# Substitutions in a nanobody designed against the GTP-binding protein Era

Target, Era from Pseudomonadota: MRLKSEIWVKAYVRRLASAGQQAYVVRHGDDDAGAIYIRINLLDGTSCLFGPAPASLSGAETDRRWVGHFKGEARADMEVDASLEREARTDPDLWIVEVESRNGAHGLEGWLTDA

Starting nanobody: QVQLQESGGGLVQAGGSLRLSCAASGRIFSDDVMGWYRQAPGKEREFVATILDPGITDYADSVKGRFTISRDNAKNTVYLQMNSLKPEDTAVYYCAAILFGNLGKDIRDDGAPDYWGQGTQVTVSS

Backbone model:
Amino acid sequence: MRLKSEIWVKAYVRRLASAGQQAYVVRHGDDDAGAIYIRINLLDGTSCLFGPAPASLSGAETDRRWVGHFKGEARADMEVDASLEREARTDPDLWIVEVESRNGAHGLEGWLTDA
Amino acid sequence: QVQLQESGGGLVQAGGSLRLSCAASGRIFSDDVMGWYRQAPGKEREFVATILDPGITDYADSVKGRFTISRDNAKNTVYLQMNSLKPEDTAVYYCAAILFGNLGKDIRDDGAPDYWGQGTQVTVSS
Repeated sequence: MRLKSEIWVKAYVRRLASAGQQAYVVRHGDDDAGAIYIRINLLDGTSCLFGPAPASLSGAETDRRWVGHFKGEARADMEVDASLEREARTDPDLWIVEVESRNGAHGLEGWLTDA
Repeated sequence: QVQLQESGGGLVQAGGSLRLSCAASGRIFSDDVMGWYRQAPGKEREFVATILDPGITDYADSVKGRFTISRDNAKNTVYLQMNSLKPEDTAVYYCAAILFGNLGKDIRDDGAPDYWGQGTQVTVSS
């Protein structure tokens, strides 16, 4: 069983704040199991987007992992906005966390997967 | 150097209450997820409760409504208030800390916590 999404999001935001990075919850999702999307605002009119990786199967424990949307590439803010709007219409329980980062640092390096 | 030390265990009659404390030293845990686990004789260690902040908590179904986790960051201390105790609550209770890098693991697995206390015995008689 995964840690509650609310606990993970608040722990992530707090860790970034301790490192001097500004992050905030743009959209509050389901506290228990809401999917967590992370937007990296590069402050140049573009953003990167990370969403949940497909979960492990077969009744086994499920680790939280993230995958970069758009092959991990930055896209215009309007394109990222549209993508997140589509995700939220399909899954109204999702979370959106925004990280402001000119250099692209986001603290997810140990959490990423290529899948 | 890092130590989590539980206290407050003991023998209590069914229906009674106990308050467990966990004092942390060697590291400040105010930004980490803290928790309680328990292990009954002959059984695997199981999750009881976690806390990040007041009201930002989770509980095992078997203890919801009876147990309350809290923390005092100024004292680097975590508490477990246990009310309406039942004989099946008899176990060694362990304080635990989960650092950010392990928050993606299954919290019911005893491999998720980075640090463990020594444990305190709670015995609930019929």

The site comprises Era's N-terminal residues Met1 to Lys4, the following helix with its basic Lys10, Arg14 and Arg15, and loops around Arg64 and Trp111. The nanobody's CDR1 and CDR2 loops face mainly the helix, while CDR3 also reaches the N-terminus and the target loops. Numbering is sequential along each chain and follows no antibody scheme. All structures and outcomes are computed, not measured.

## 1. Asp53Trp

Should Asp53Trp be made, recognition of Era is predicted to deteriorate sharply. In the starting design, Asp53 of CDR2 forms a salt bridge with target Arg14, whereas the variant cannot be placed reliably on Era. Losing the charge, adding a bulky ring, or both could be responsible.

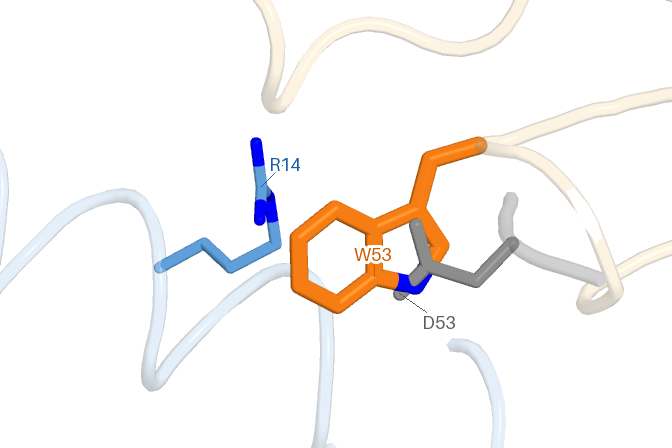
Asp53Trp beside target Arg14, with the old side chain gray, the new one orange and the target residue blue. These views use one predicted model apiece and draw its polar contacts as dashes; the text counts only contacts that most of the models share.

## 2. Phe100Gly/Asp106Ile

Compared with the starting design, still the current lead, Phe100Gly/Asp106Ile is predicted to reduce affinity greatly. In CDR3, Phe100 rests against target Trp8, Ala11, Tyr12, Arg15 and Trp111, and Asp106 hydrogen-bonds to the backbone of target Met1. The variant gives up both the ring and the carboxylate, and no dependable binding mode emerges.

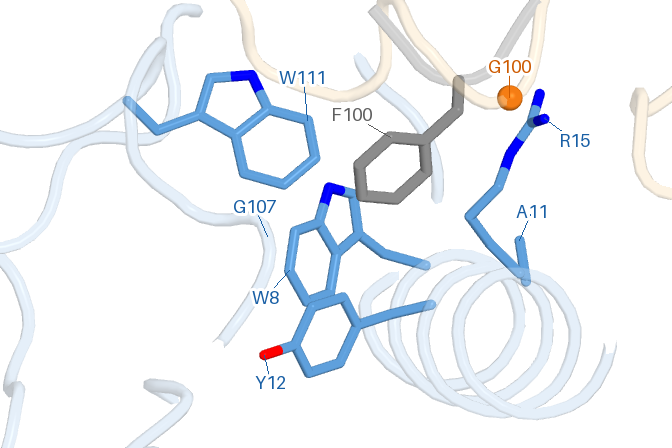
Phe100Gly among target Trp8, Ala11, Tyr12, Arg15 and Trp111.

## 3. Ile56Ser

Owing to Ile56Ser, the modelled complex strengthens. Ile56 of CDR2 lies against target Glu6, Ile7 and Lys10, whereas serine hydrogen-bonds to Glu6 and Lys10, so a small hydroxyl seems to suit this charged patch better than hydrocarbon. Binder Asp53 also gains a salt bridge to target Lys10, and framework Phe47 meets target Met1. This variant becomes the current lead.

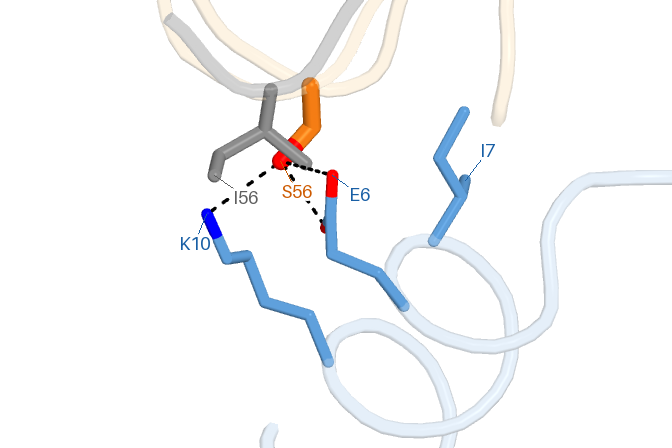
Ile56Ser with target Glu6, Ile7 and Lys10.

## 4. Asn102Tyr/Gly104Ile

One would expect the Asn102Tyr/Gly104Ile variant to bind more weakly than the current lead. In CDR3, position 102 only grazes Era before and after, but the backbone hydrogen bond between Gly104 and target Arg64 is lost. The nanobody shifts, and CDR2 loses hydrogen bonds to target Lys4 and Glu6.

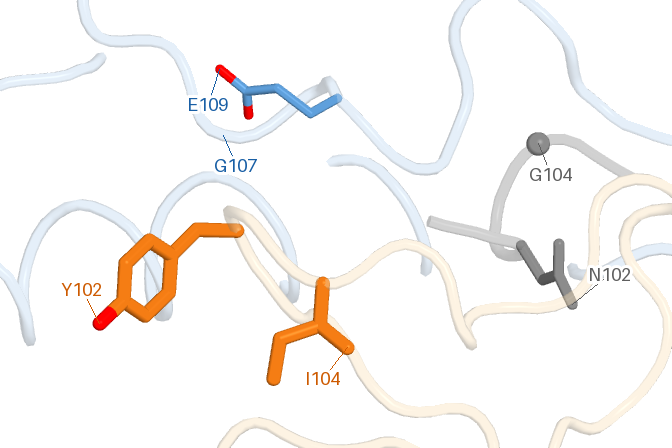
Asn102Tyr/Gly104Ile near target Gly107 and Glu109, with the previous binder superimposed on the new pose.

## 5. Phe100Trp/Gly104Leu

The Phe100Trp/Gly104Leu variant is predicted to associate far less readily than the current lead, and its placement is uncertain. Both side chains grow, one at the patch around target Tyr12 and Trp111, the other where the backbone meets target Arg64. Crowding at either site is plausible.

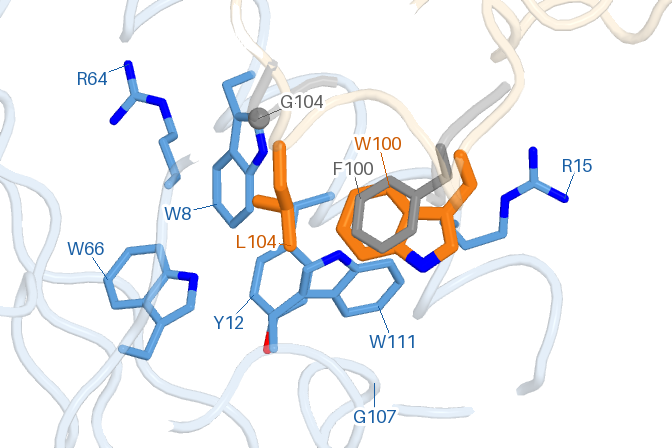
Phe100Trp/Gly104Leu with target Trp8, Tyr12, Arg15, Arg64, Trp66 and Trp111.

## 6. Ser30Asp/Asp109Asn

If Ser30Asp/Asp109Asn were made, binding would be expected to improve. Ser30 of CDR1 only brushes target Arg14, while Asp30 hydrogen-bonds to it through the backbone and brings negative charge near the basic helix. CDR3 position 109 makes no lasting contact in either form. Binder Asp106 gains a backbone hydrogen bond to target Asp63, although Phe100 loses contact with target Trp8. Neither substitution is isolated, and both enter the current lead.

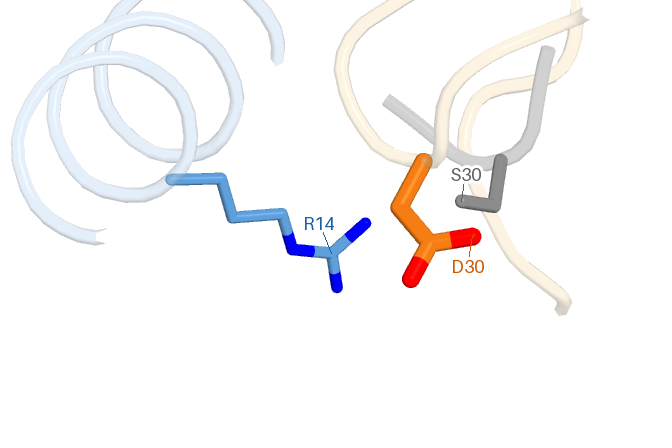
Ser30Asp beside target Arg14.

## 7. Gly104Ile

Should Gly104Ile be made alone, predicted recognition deteriorates severely, and no reliable complex is found. Glycine probably allows the close approach or backbone shape needed to bond with target Arg64. The contacts do not explain why the loss is milder alongside Asn102Tyr, on the earlier lead of step 4.

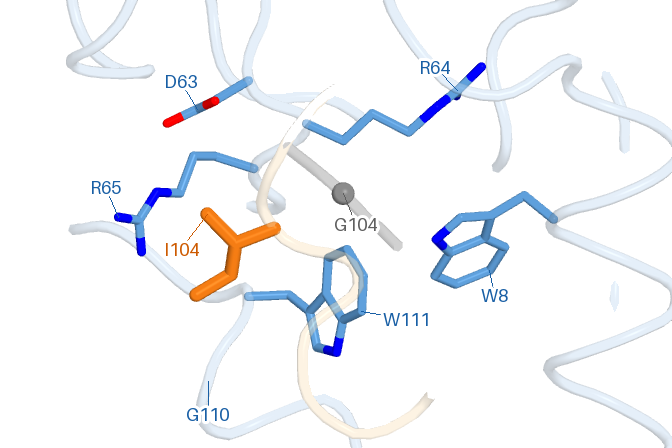
Gly104Ile amid target Trp8, Asp63, Arg64, Arg65, Gly110 and Trp111.

## 8. Asp31Trp/Leu52Asp

Relative to the current lead, Asp31Trp/Leu52Asp is predicted to lower affinity greatly, leaving the binding mode unresolved. Asp31 of CDR1 forms a salt bridge with target Arg15, and Leu52 of CDR2 covers target Ile7, Lys10, Ala11 and Arg14. The pair removes a matched charge and puts a carboxylate on a partly nonpolar surface, and either could be costly.

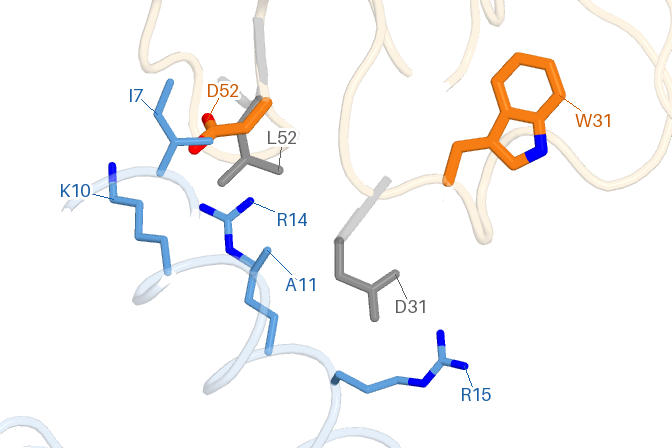
Asp31Trp/Leu52Asp superimposed on the earlier pose, with target Ile7, Lys10, Ala11, Arg14 and Arg15.

## 9. Phe100Met/Ile107Trp

With Phe100Met/Ile107Trp, the computed complex weakens drastically and has no well-defined arrangement. Ile107 of CDR3 pairs its backbone with target Met1 and leans on target Leu3. Tryptophan may be too large there, or flexible methionine may poorly replace the flat ring of binder Phe100.

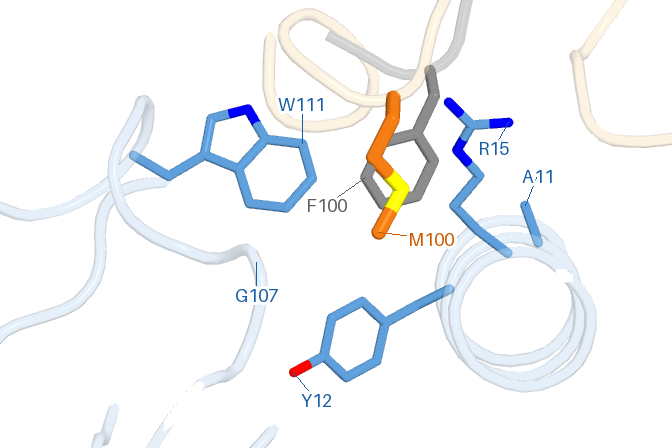
Phe100Met with target Ala11, Tyr12, Arg15 and Trp111.

## 10. Val33Trp/Phe100Gly

One would expect Val33Trp/Phe100Gly to bind far more weakly than the current lead. Val33 of CDR1 sits against target Leu3, where an indole may not fit, while glycine at 100 leaves no side chain to meet target Tyr12, Arg15 and Trp111. The variant has no trustworthy placement.

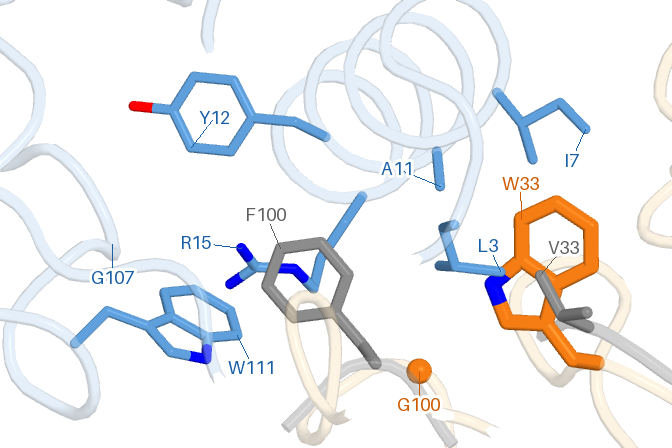
Val33Trp/Phe100Gly with target Leu3, Ile7, Tyr12, Arg15 and Trp111.

## 11. Gly55Pro

The Gly55Pro variant is predicted to associate about as readily as the current lead. Gly55 of CDR2 skims target Glu6, and proline skims target Lys10. This peripheral position apparently tolerates a rigid residue, but the substitution is not carried forward.

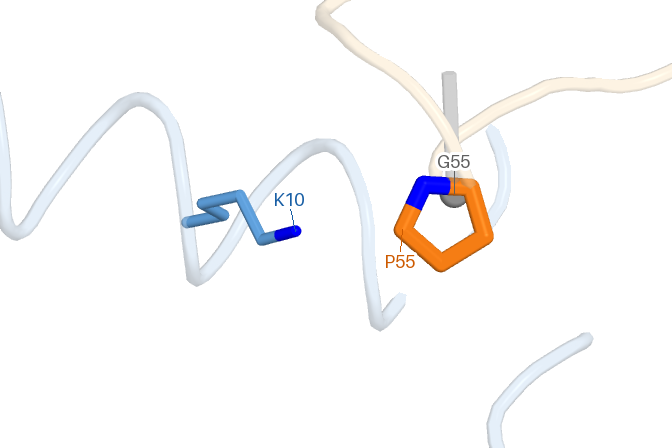
Gly55Pro beside target Lys10.

## 12. Asp30Ser/Arg108Ser

If Asp30Ser/Arg108Ser were made, modelled binding would be compromised. Reverting position 30 loses the backbone hydrogen bond to target Arg14, and serine at CDR3 position 108 gives up arginine's contact with target Met1. The nanobody repositions, gaining contacts around target Leu3 but losing others, including the bond from Thr57 to target Lys4.

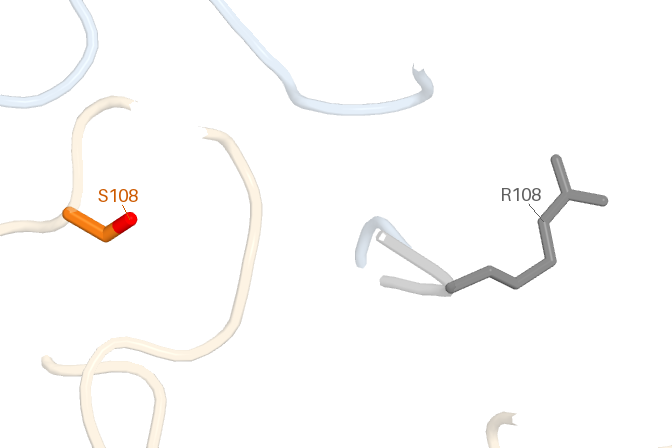
Arg108Ser, with the previous binder superimposed on the new pose and no target residue near enough to show.

## 13. Leu52Tyr/Arg108Glu

Should Leu52Tyr/Arg108Glu be made, recognition is predicted to fall steeply, with no convincing bound arrangement. Tyrosine may overfill the space that Leu52 occupies against target Ile7 and Ala11. The charge reversal beside target Met1 could also contribute.

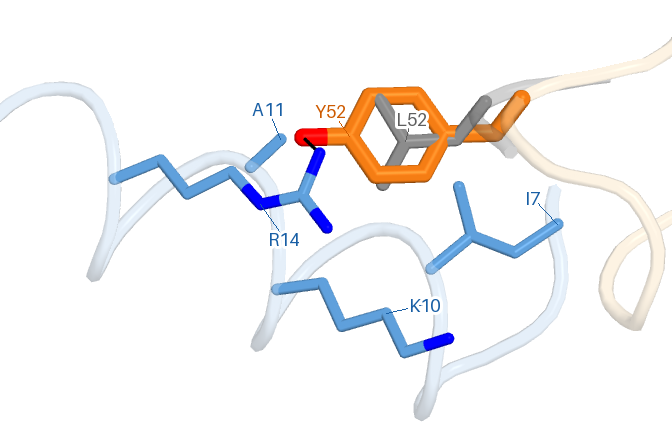
Leu52Tyr against target Ile7, Lys10, Ala11 and Arg14.

## 14. Phe100Asn/Arg108Gly

Compared with the current lead, Phe100Asn/Arg108Gly is predicted to reduce affinity greatly. Asn100 hydrogen-bonds to target Arg15 and the Ala11 backbone, but lacks phenylalanine's contacts with target Tyr12 and Trp111. Gly108 makes no persistent contact, and binder Asp31 and Leu52 lose some packing on the helix. The new polar bonds apparently fail to offset these losses.

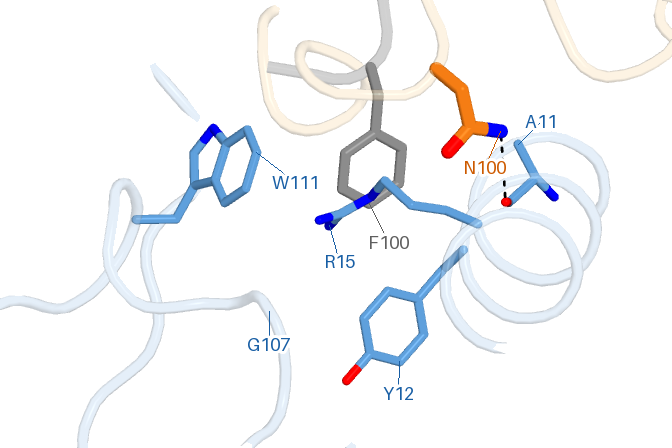
Phe100Asn with target Ala11, Tyr12, Arg15 and Trp111.

## 15. Gly101Asp

Owing to Gly101Asp, the predicted complex weakens. Gly101 of CDR3 hydrogen-bonds through its backbone to target Trp111, which aspartate hardly reaches. The added charged side chain probably hinders that close approach.

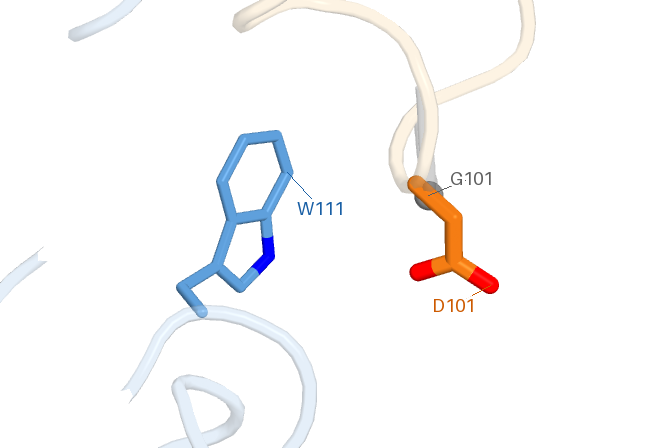
Gly101Asp beside target Trp111.

## 16. Gly55Glu/Arg108Gly

One would expect the Gly55Glu/Arg108Gly variant to bind more tightly, and it becomes the current lead. The direct contacts explain little, since Glu55 only grazes target Glu6 and Lys10, and Gly108 keeps just a trace of the contact with target Met1. The gain may be indirect: binder Asp58 forms a salt bridge with target Lys4, and Asp53 settles against target Arg14. The tolerance of Arg108Gly here points to Phe100Asn as the main liability in step 14.

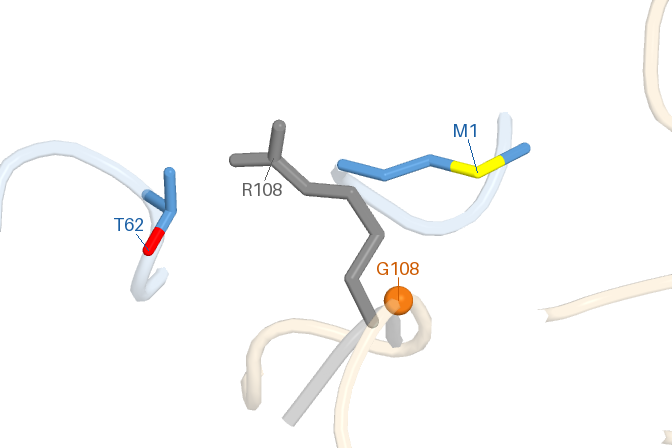
Arg108Gly near target Met1 and Thr62.

## 17. Phe29Asp/Lys105Gly

The Phe29Asp/Lys105Gly variant is computed to associate about as readily as the current lead and is not retained. In CDR1, Asp29 forms a salt bridge with target Arg15 where phenylalanine has no stable contact. CDR3 position 105 stays marginal, and Asp106 loses its packing against target Met1, so gain and loss may cancel.

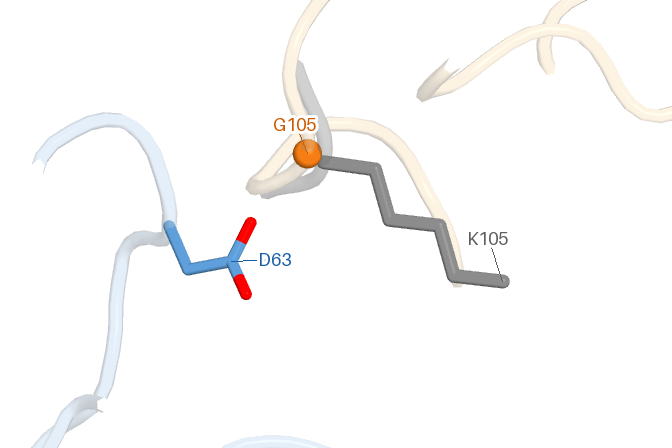
Lys105Gly near target Asp63.

## 18. Gly104Tyr

If Gly104Tyr were made, predicted binding would be severely compromised. The backbone bond to target Arg64 disappears, tyrosine finds no lasting partner, and the nanobody shifts, loosening Asp53 against target Arg14. As with isoleucine and leucine, a bulky side chain appears incompatible with this part of CDR3.

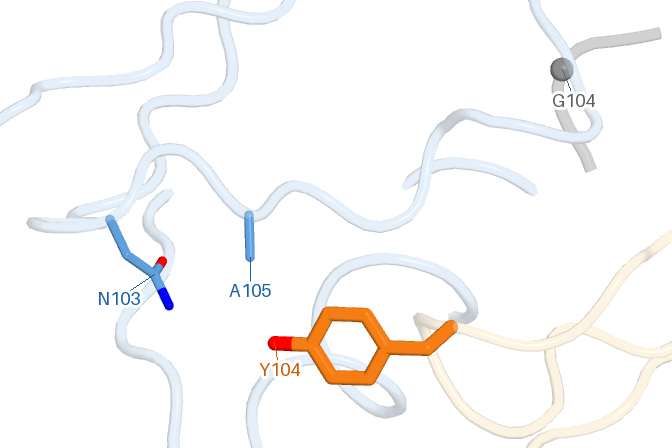
Gly104Tyr near target Asn103 and Ala105, with the previous binder superimposed on the new pose.

## The final design and what the predictions favor

The best design is the lead from step 16, carrying Ser30Asp/Gly55Glu/Ile56Ser/Arg108Gly/Asp109Asn. It is predicted to bind far better than the start, with moderate confidence in the modelled interface.

Final nanobody: QVQLQESGGGLVQAGGSLRLSCAASGRIFDDDVMGWYRQAPGKEREFVATILDPESTDYADSVKGRFTISRDNAKNTVYLQMNSLKPEDTAVYYCAAILFGNLGKDIGNDGAPDYWGQGTQVTVSS

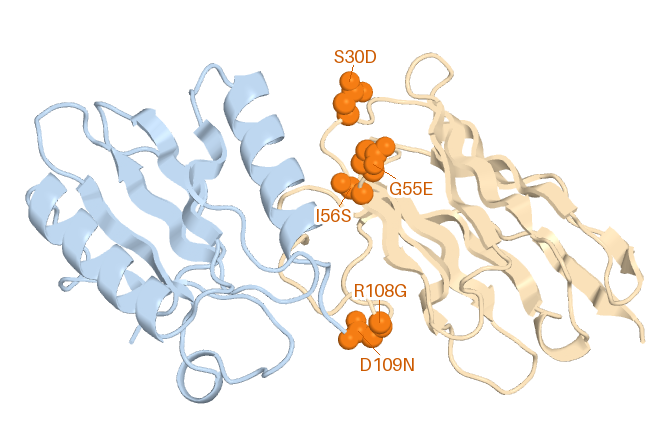
The final complex, with Era pale blue, the nanobody pale orange and side chains that differ from the start as orange spheres.

The predictions favor acidic binder residues facing Era's basic side chains: Asp31 and Asp32 at target Arg15, Asp53 at target Lys10 and Arg14, and Asp58 at target Lys4. A small hydroxyl suits position 56, the only gain traced to a single substitution. Asp30 and Glu55 are supported only as members of pairs, and an extra salt bridge does not guarantee improvement.

Nonpolar contact comes mainly from binder Leu52 on the helix, Phe100 against target Tyr12 and Trp111, and Val33, Leu103 and Ile107 around target Leu3. Every replacement of Val33, Leu52, Phe100 or Ile107 fares far worse, although each comes with a second substitution. Binder Gly101, Gly104, Asp106 and Ile107 anchor CDR3 through backbone hydrogen bonds, while positions 55, 105 and 109 appear more permissive.

The predictions argue against adding side chains at binder positions 101 and 104, exchanging salt-bridging aspartates for bulky aromatics, and altering the size or polarity of the central hydrophobic residues.